# Fitting a nanobody to glucose 1-dehydrogenase

The nanobody covers a patch of glucose 1-dehydrogenase made of loops and stretches of helix, where prolines and small hydrophobic residues lie among charged side chains.

Target sequence: MYDFENTVALVTGAGSGIGRATATRFAAEGATVVVADIDTTGGPATVEQIAADDGDATFVEVDTSESDSIAALVEATLDEYGRLDYAVNNAAIGNTPAPLPEIDEDEWARVLDVNQTGVWAGMKHEIPALSDSGGGAIVNVSSKAGLRGSPGRSPYAASKHGVVGLTRTAALETATEGVRVNAVCPTIVETPALASMSEAERTAVVEEVPMERAASPDEVASAVVWLCSDEASFVTGHALPVDGGETQQ

Starting nanobody: QVQLVESGGGSVQPGESLRLSCQASGRNPFLNAMAWYRQAPGKQRELVARISYLGKTRYGDSAWGRFTISRDNTRNTVYLQMTSLNVEDTAVYYCNGIQKFESRDFPAPFYWGRGTQVTVSS

In silico complex, binder last:
């Protein structure tokens, strides 16, 4: 549907889930894709899947909790391909659920480092590269937890709200440079763990979703790719729910 | 790790009432939702009632109008008040606890109790 020929897309967390689906969709639309992940098994597997469908991708190992690692990732992208047109900041971790006063302090710091600081550091290095390439788009993967409270998930919810705040701020600052910045806010997404659950367990986990199911990774990827495309050319600073209506209740 | 312990089961006559309780314990006993399921001999396990951390309830068809679920978040305990019991309510009742998946692929564990027997006979 879209024409991404001669463009370069960088996707973090691309070794599985939403990131893999997003990388695969960019490649299917003609982009060259940098598949970035800390997972040195899942990342190359994504590249192999893209290559099997005659797509163009390469794997780069990255630790998004480390700003220098992100800087090296962007540098490697520019060294290999000479440009950056789209960046998707998708890497994230969750916390062990607990009431806020019972959250472990080290876990608090780790979740913020990966989910919030990692997105900031990603954009810190991506924005100059995008601007120097004639503009482009960033999509940050937040969550429904970035739009509303989530009991038991205070570090995660804080980090994902922070991602929305970073998105809005970056969009305003980059508007005249031709760089659009948006977020997607998914609900529960289909995973092998969810697929292996009993029917009763699946019903319980999707109970709060008005559409009564999990989103597929492809459904989230479609929203991401649309936000990066020229079809969204006047959309910037937006936090788009991809949640089957969940946050509208 | 969370451990769920049911209590309050037993034998009663038709028309009587029972109150089941289930307490979550362990290092991190937080559960986003707690529920009661039951399994009669030769039948599949079915939802009786579920209650979220914020108090939203859902009832299975067999519980409609007769059973009430509630929870005490400070005690990590869920209750099932059963009234107007009949012989068809004879089953093992299981406590269930779950943390909902986040918007990503961060699975939350499911926890099951060992069950408590409810027998309704004349």
């Amino acid at each position: 549907m879209y024409d991404f020929e001669n463009t370069v897309a960088l996707v973090t967390g691309a070794g599985s889930g939403i990131g893999r689906a997003t990388a695969t969709r960019f490649a299917a639309e003609g982009a060259t894709v940098v598949v970035a992940d800390i997972d040195t098994t899942g990342g190359p597997a994504t590249v192999e899947q893209i290559a099997a469908d005659d797509g163009d991708a390469t794997f780069v190992e990255v630790d998004t909790s480390e700003s220098d690692s992100i800087a090296a990732l962007v540098e490697a992208t520019l060294d290999e391909y000479g440009r950056l047109d789209y960046a998707v900041n998708n890497a994230a971790i969750g916390n062990t659920p607990a009431p806020l006063p019972e959250i472990d302090e080290d876990e608090w710091a780790r979740v913020l480092d990966v989910n919030q600081t990692g997105v900031w550091a990603g954009m810190k290095h991506e924005i100059p590269a995008l601007s120097d390439s004639g503009g482009g788009a960033i999509v940050n993967v937040s969550s429904k937890a970035g739009l509303r409270g989530s009991p038991g998930r205070s570090p995660y919810a804080a980090s994902k709200h922070g991602v929305v705040g970073l998105t809005r701020t970056a969009a305003l600052e980059t508007a005249t440079e031709g760089v659009r910045v948006n977020a997607v806010c998914p609900t529960i997404v289909e995973t092998p763990a969810l697929a292996s659950m009993s029917e009763a367990e699946r019903t319980a986990v999707v109970e709060e979703v008005p559409m009564e199911r999990a989103a597929s990774p492809d459904e989230v990827a479609s929203a991401v790719v649309w936000l990066c495309s020229d079809e969204a050319s006047f959309v910037t600073g937006h936090a788009l729910p991809v949640d089957g209506g969940e946050t509208q209740q | 790790q969370v451990q769920l312990v049911e209590s309050g089961g037993g034998s009663v006559q038709p028309g009587e009432s029972l109150r089941l309780s289930c307490q979550a314990s362990g290092r991190n006993p937080f559960l986003n939702a707690m529920a009661w399921y039951r399994q009669a001999p030769g039948k599949q396990r079915e939802l009786v009632a579920r209650i979220s951390y914020l108090g939203k309830t859902r009832y299975g068809d067999s519980a409609w109008g007769r059973f009430t679920i509630s929870r005490d978040n400070t005690r990590n305990t869920v209750y099932l008040q059963m009234t107007s019991l009949n012989v068809e309510d004879t089953a093992v009742y299981y406590c269930n606890g779950i943390q909902k998946f986040e918007s990503r692929d961060f699975p939350a564990p499911f926890y099951w109790g060992r069950g408590t027997q409810v027998t309704v006979s004349s």

Every structure and outcome here is a computed prediction, with nothing measured in a lab. Numbering is sequential along each chain rather than by an antibody scheme. Each step changes one of the nanobody's binding loops (CDR1, CDR2 or CDR3) and is compared with the baseline, the best design so far.

## Step 1: S103->L

What is the predicted binding outcome of S103->L in CDR3?

Result: No meaningful shift. The serine only grazes target T187, I188 and V189, whereas leucine rests against target I93 and G94. The larger hydrophobic side chain finds a new surface without a net benefit, so serine stays.

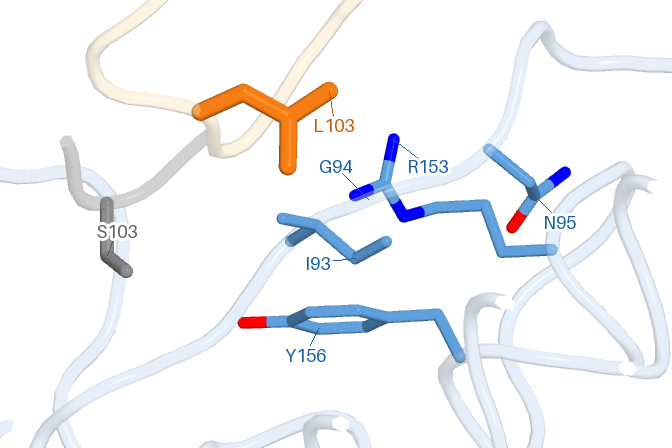
S103->L near target I93, G94, R153 and Y156, with the old binder overlaid on the new pose, the old side chain gray, the new one orange and target residues blue. Only one of the repeated predictions is pictured each time, with dashes for its possible hydrogen bonds; a bond that most other predictions lack is treated as absent in the text.

## Step 2: F30->L

Is F30->L in CDR1 predicted to improve binding, or is it a liability?

Result: It is a large liability. The phenylalanine lies across target P97, A98, P99, P151 and G152, while the leucine version cannot be placed reliably. Aromatic rings stack well against prolines, and a smaller, branched side chain probably cannot span this patch. The baseline keeps F30.

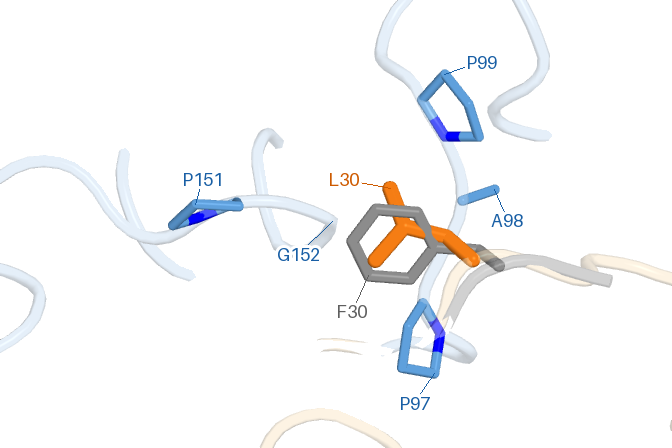
F30->L beside target P97, A98, P99, P151 and G152.

## Step 3: S103->T

Does S103->T in CDR3 leave predicted binding unchanged?

Result: Yes, essentially unchanged. Serine's faint contact with target T187, I188 and V189 gives way to equally faint contact with target R153 and Y156. The added methyl group seems to find no useful purchase, and the change is dropped.

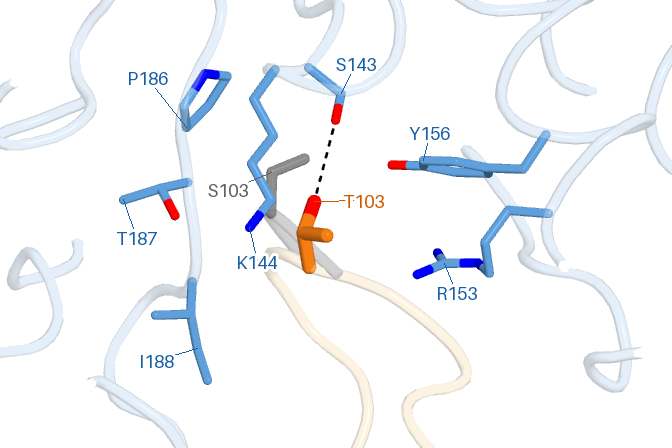
S103->T among target R153, Y156, T187 and I188.

## Step 4: I98->Y

Is the effect of I98->Y in CDR3 on modelled affinity enhancing, neutral or detrimental?

Result: Neutral. Isoleucine sits against target A204, and tyrosine extends that contact to V205. Elsewhere, binder N32 gains a hydrogen bond to the backbone of target P151, but binder P107 leaves target A193 and binder K100 approaches the similarly charged target K144. These effects may cancel, and I98 stays.

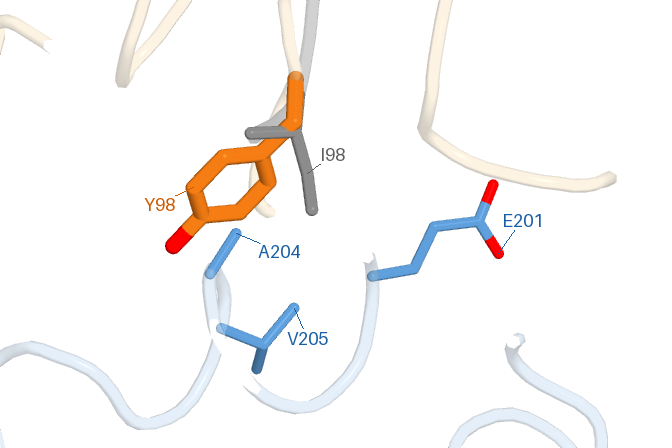
I98->Y beside target E201, A204 and V205.

## Step 5: R50->N

What is the computed binding outcome of R50->N in CDR2?

Result: A reduction. Arginine leans on target A204 and forms a salt bridge with target E207. The shorter, neutral asparagine manages only a hydrogen bond to E207. A new hydrogen bond from binder K56 to target Q249 apparently cannot make up for the lost reach and charge, so R50 is retained.

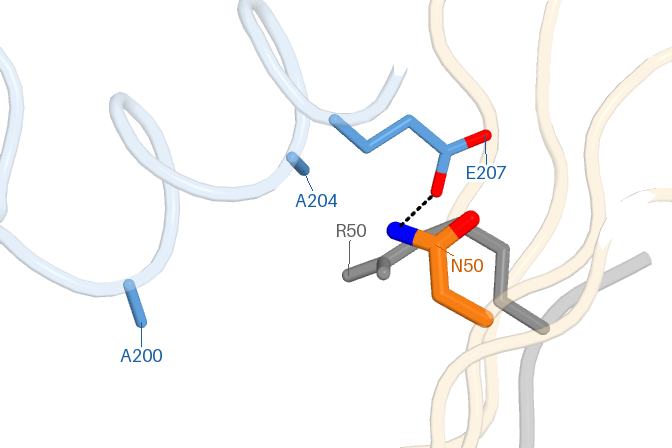
R50->N near target A200, A204 and E207.

## Step 6: R58->Y

Does R58->Y in CDR2 improve predicted binding, or is it a liability?

Result: Neither; it is neutral. Arginine both touches target E207 and pairs with its charge, while tyrosine preserves the contact without the salt bridge. That bridge may be dispensable because binder R50 already pairs with the same glutamate. The baseline keeps R58.

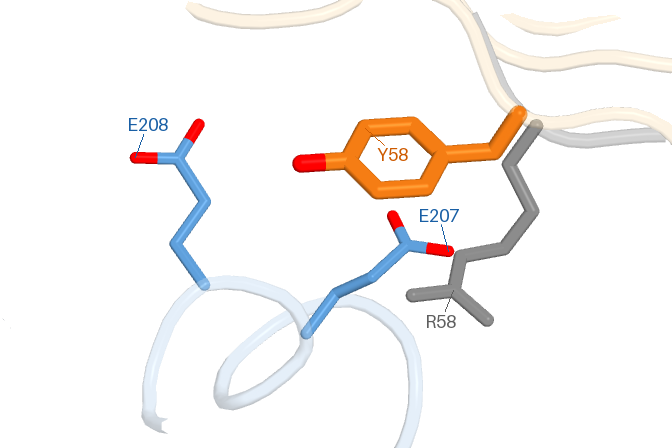
R58->Y beside target E207 and E208.

## Step 7: N32->D

Does N32->D in CDR1 leave modelled binding unchanged?

Result: No, predicted binding goes up. Asparagine only brushes target P151, whereas aspartate forms a salt bridge with target R153. Binder E102 also gains a hydrogen bond to target S150 and, through its backbone, another to target Y156. Since asparagine and aspartate are nearly the same size, the added negative charge is the likely cause. D32 enters the baseline.

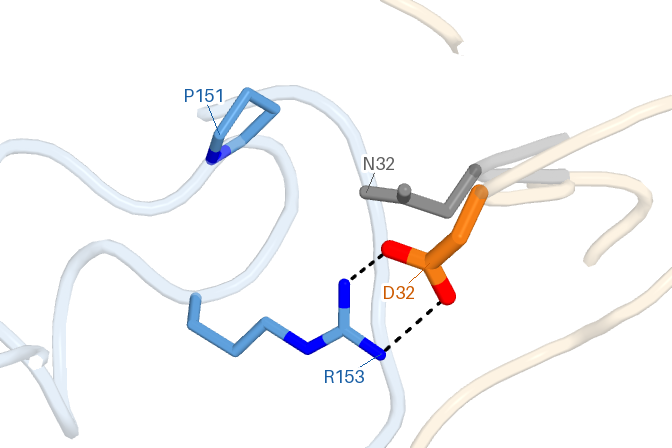
N32->D beside target P151 and R153.

## Step 8: S103->G

How does S103->G in CDR3 rate for predicted affinity: enhancing, neutral or detrimental?

Result: Enhancing. In this baseline serine skims target Y156, and glycine makes similarly light contact with target G94. The larger differences lie elsewhere: binder F101 settles against target T96, and binder F110 against target A204. Meanwhile, binder E102 loses its new hydrogen bonds and binder P107 leaves target A193.

Glycine allows backbone shapes that other residues resist, which may help the loop seat its aromatic rings. That would also fit the lack of gain from leucine and threonine. G103 is carried forward.

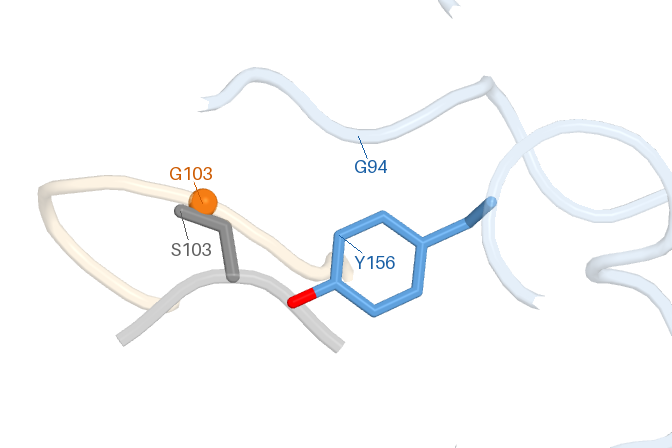
S103->G near target G94 and Y156.

## Step 9: K100->F

What is the expected effect on binding of K100->F in CDR3?

Result: A reduction. Both residues rest on target V205 and hydrogen-bond through their own backbone to target R153. Only lysine also donates a hydrogen bond to the backbone of V205. A phenyl ring has no equivalent donor, which probably explains the loss. K100 stays.

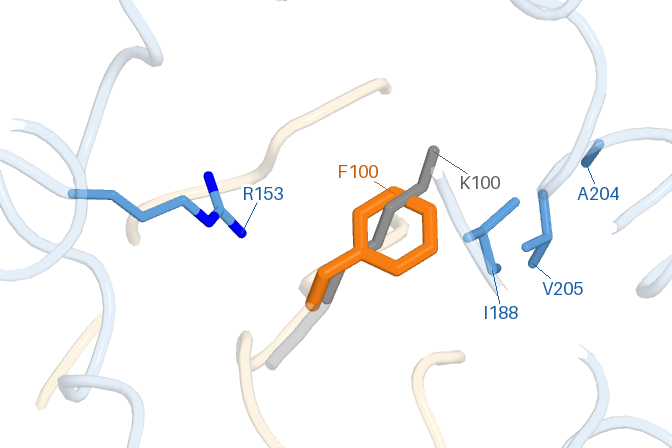
K100->F among target R153, I188, A204 and V205.

## Step 10: F110->K

Does F110->K in CDR3 improve computed binding, or is it a liability?

Result: It is a large liability. Phenylalanine covers target M197, E201, A204 and V205. Lysine keeps only E201, with which it forms a salt bridge, and the nanobody shifts position.

Binder F101 moves from target T96 to I188 and L194, and binder E102 regains its hydrogen bond to target S150. Binder R58 loses its close packing with target E207, and binder K100 its hydrogen bond to target V205. The ring seems to be a hydrophobic anchor that this charge pair cannot replace, and F110 is retained.

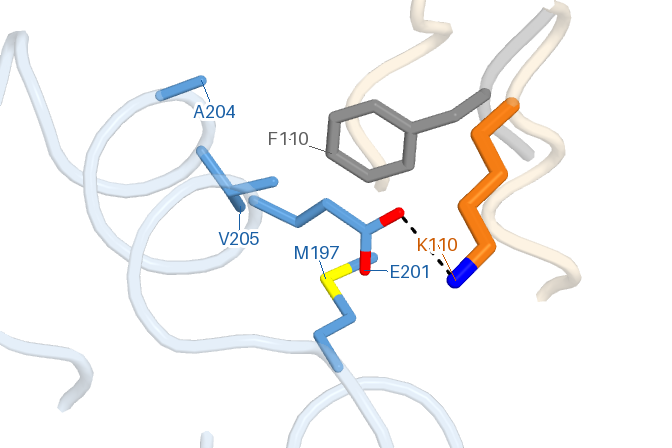
F110->K beside target M197, E201, A204 and V205.

## Step 11: N28->H

Does N28->H in CDR1 leave predicted binding unchanged?

Result: Yes, about the same. Asparagine and histidine both lie against target T96, and the ring picks up no further partner. Either polar side chain appears adequate, so N28 remains.

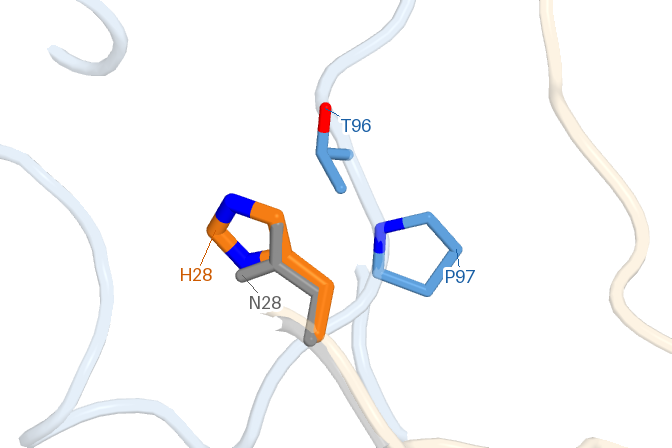
N28->H near target T96 and P97.

## Step 12: E102->W

Is E102->W in CDR3 enhancing, neutral or detrimental for modelled affinity?

Result: Neutral. Glutamate contacts target R153 and Y156, with a salt bridge to the arginine. Tryptophan keeps both neighbours and also reaches target K144, A145 and S150. The broader contact may simply offset the lost charge pair. E102 stays.

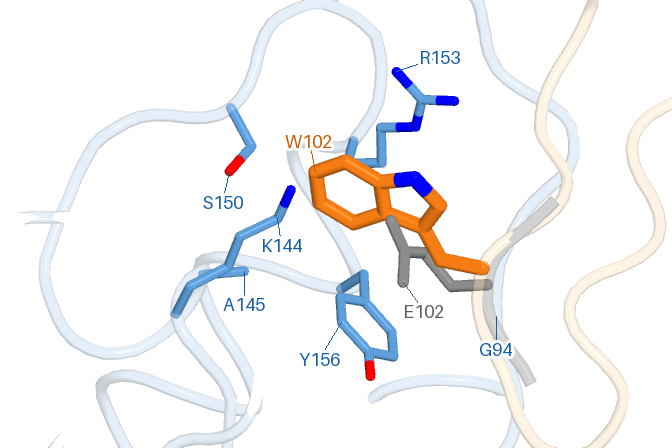
E102->W among target K144, A145, S150, R153 and Y156.

## Step 13: G103->K

What is the predicted binding outcome of G103->K in CDR3?

Result: A reduction. Glycine hardly meets target G94, while lysine presses against target A92, I93 and Y156. However, binder F110 loses the contact with target A204 that arrived with glycine. A side chain here may cost more in loop shape than it earns locally. The baseline keeps G103.

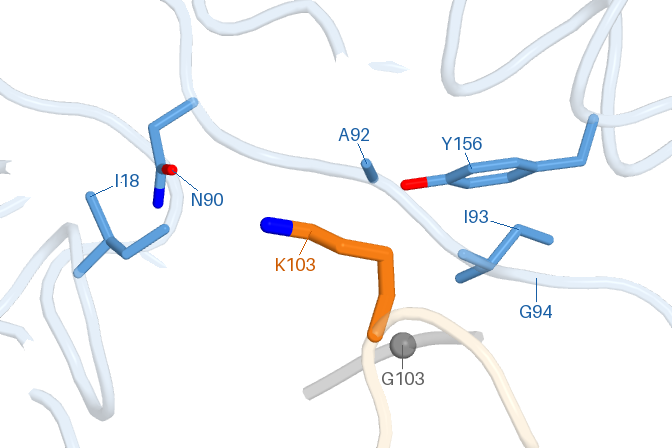
G103->K among target A92, I93, G94 and Y156.

## Step 14: P107->S

Is P107->S in CDR3 expected to improve binding, or is it a liability?

Result: It improves predicted binding. Proline has no consistent target contact in this baseline, and serine only grazes target A193. Next door, the backbone of binder F106 gains a hydrogen bond to target T191, although binder F110 loses touch with target M197. Removing proline's rigid ring plausibly lets the neighbouring backbone turn toward the target. S107 joins the baseline.

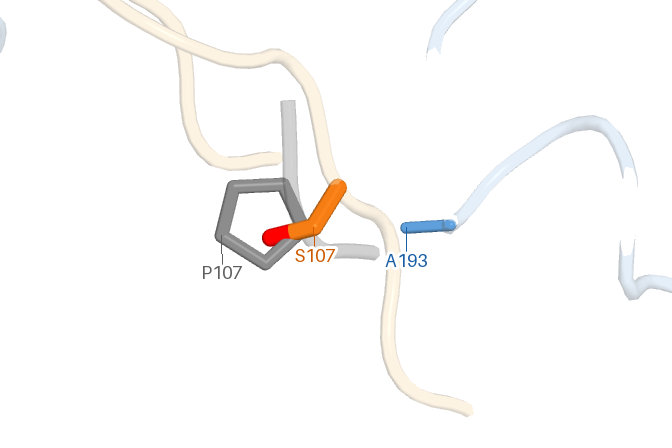
P107->S beside target A193.

## Step 15: D105->N

Does D105->N in CDR3 leave computed binding unchanged?

Result: Yes, effectively unchanged. Aspartate and asparagine both make only glancing contact with target S16 and T191, suggesting that the charge matters little here. Binder F110 recovers its contact with target M197 without a clear benefit. D105 stays.

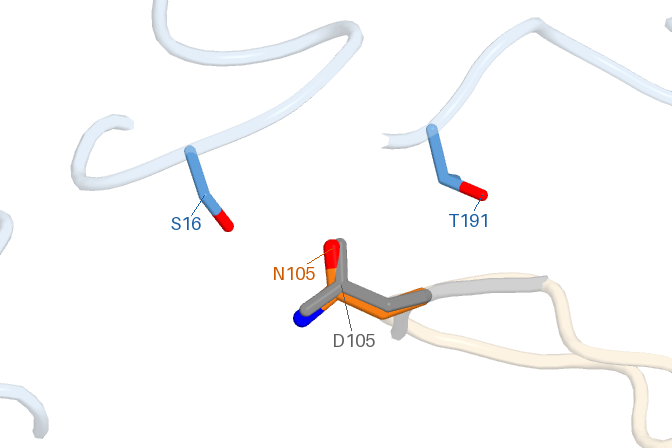
D105->N near target S16 and T191.

## Step 16: D105->Q

How does D105->Q in CDR3 rate for predicted affinity: enhancing, neutral or detrimental?

Result: Neutral. The longer glutamine turns aspartate's faint contacts into a hydrogen bond with target S16 and a closer fit against target T191. Binder F110 again reaches target M197. The contacts do not explain why these additions bring no gain, and D105 is kept.

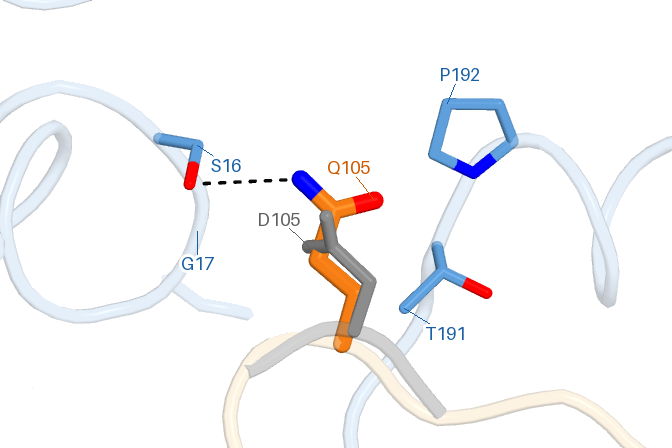
D105->Q near target S16, G17, T191 and P192.

## The resulting design

The best design carries N32->D, S103->G and P107->S, and its predicted binding is far better than that of the starting nanobody. Its interface is modelled with confidence.

Final nanobody: QVQLVESGGGSVQPGESLRLSCQASGRNPFLDAMAWYRQAPGKQRELVARISYLGKTRYGDSAWGRFTISRDNTRNTVYLQMTSLNVEDTAVYYCNGIQKFEGRDFSAPFYWGRGTQVTVSS

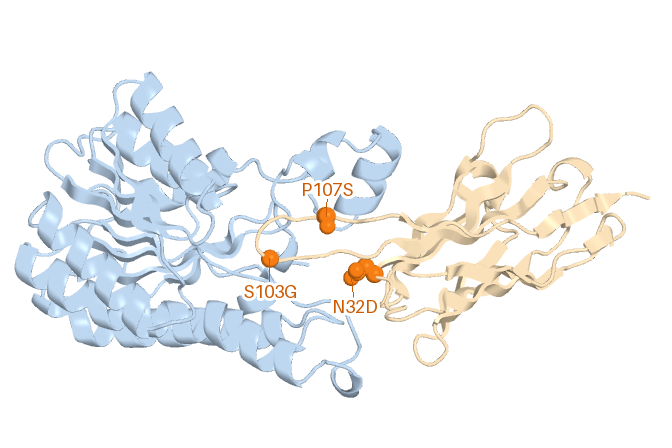
The whole final complex, with the target pale blue, the binder pale orange and the side chains that differ from the start shown as orange spheres.

## What this target wants from a binder

The predictions favor aromatic anchors at binder F30, on the proline-rich patch around target P97 and P151, and at binder F110, on the helix bearing target A204 and V205. Binder Y53, L54, F101 and F106 add hydrophobic contact in the final model, and binder R104 pairs with target D37 and D39, but no step tests these positions.

They also favor polar groups with specific partners: an acid at binder position 32 for target R153, arginine at binder position 50 for target E207, and a long hydrogen-bond donor at binder position 100 for the backbone of target V205. Within CDR3, they prefer glycine at 103 and serine over proline at 107, probably because a more adaptable backbone helps nearby residues fit.

The changes to avoid, by these predictions, are leucine or lysine in place of the respective anchors at binder positions 30 and 110, asparagine at 50, phenylalanine at 100 and lysine at 103. Binder positions 28, 58, 98, 102 and 105 tolerate the replacements tried, but extra contact there does not by itself improve predicted binding.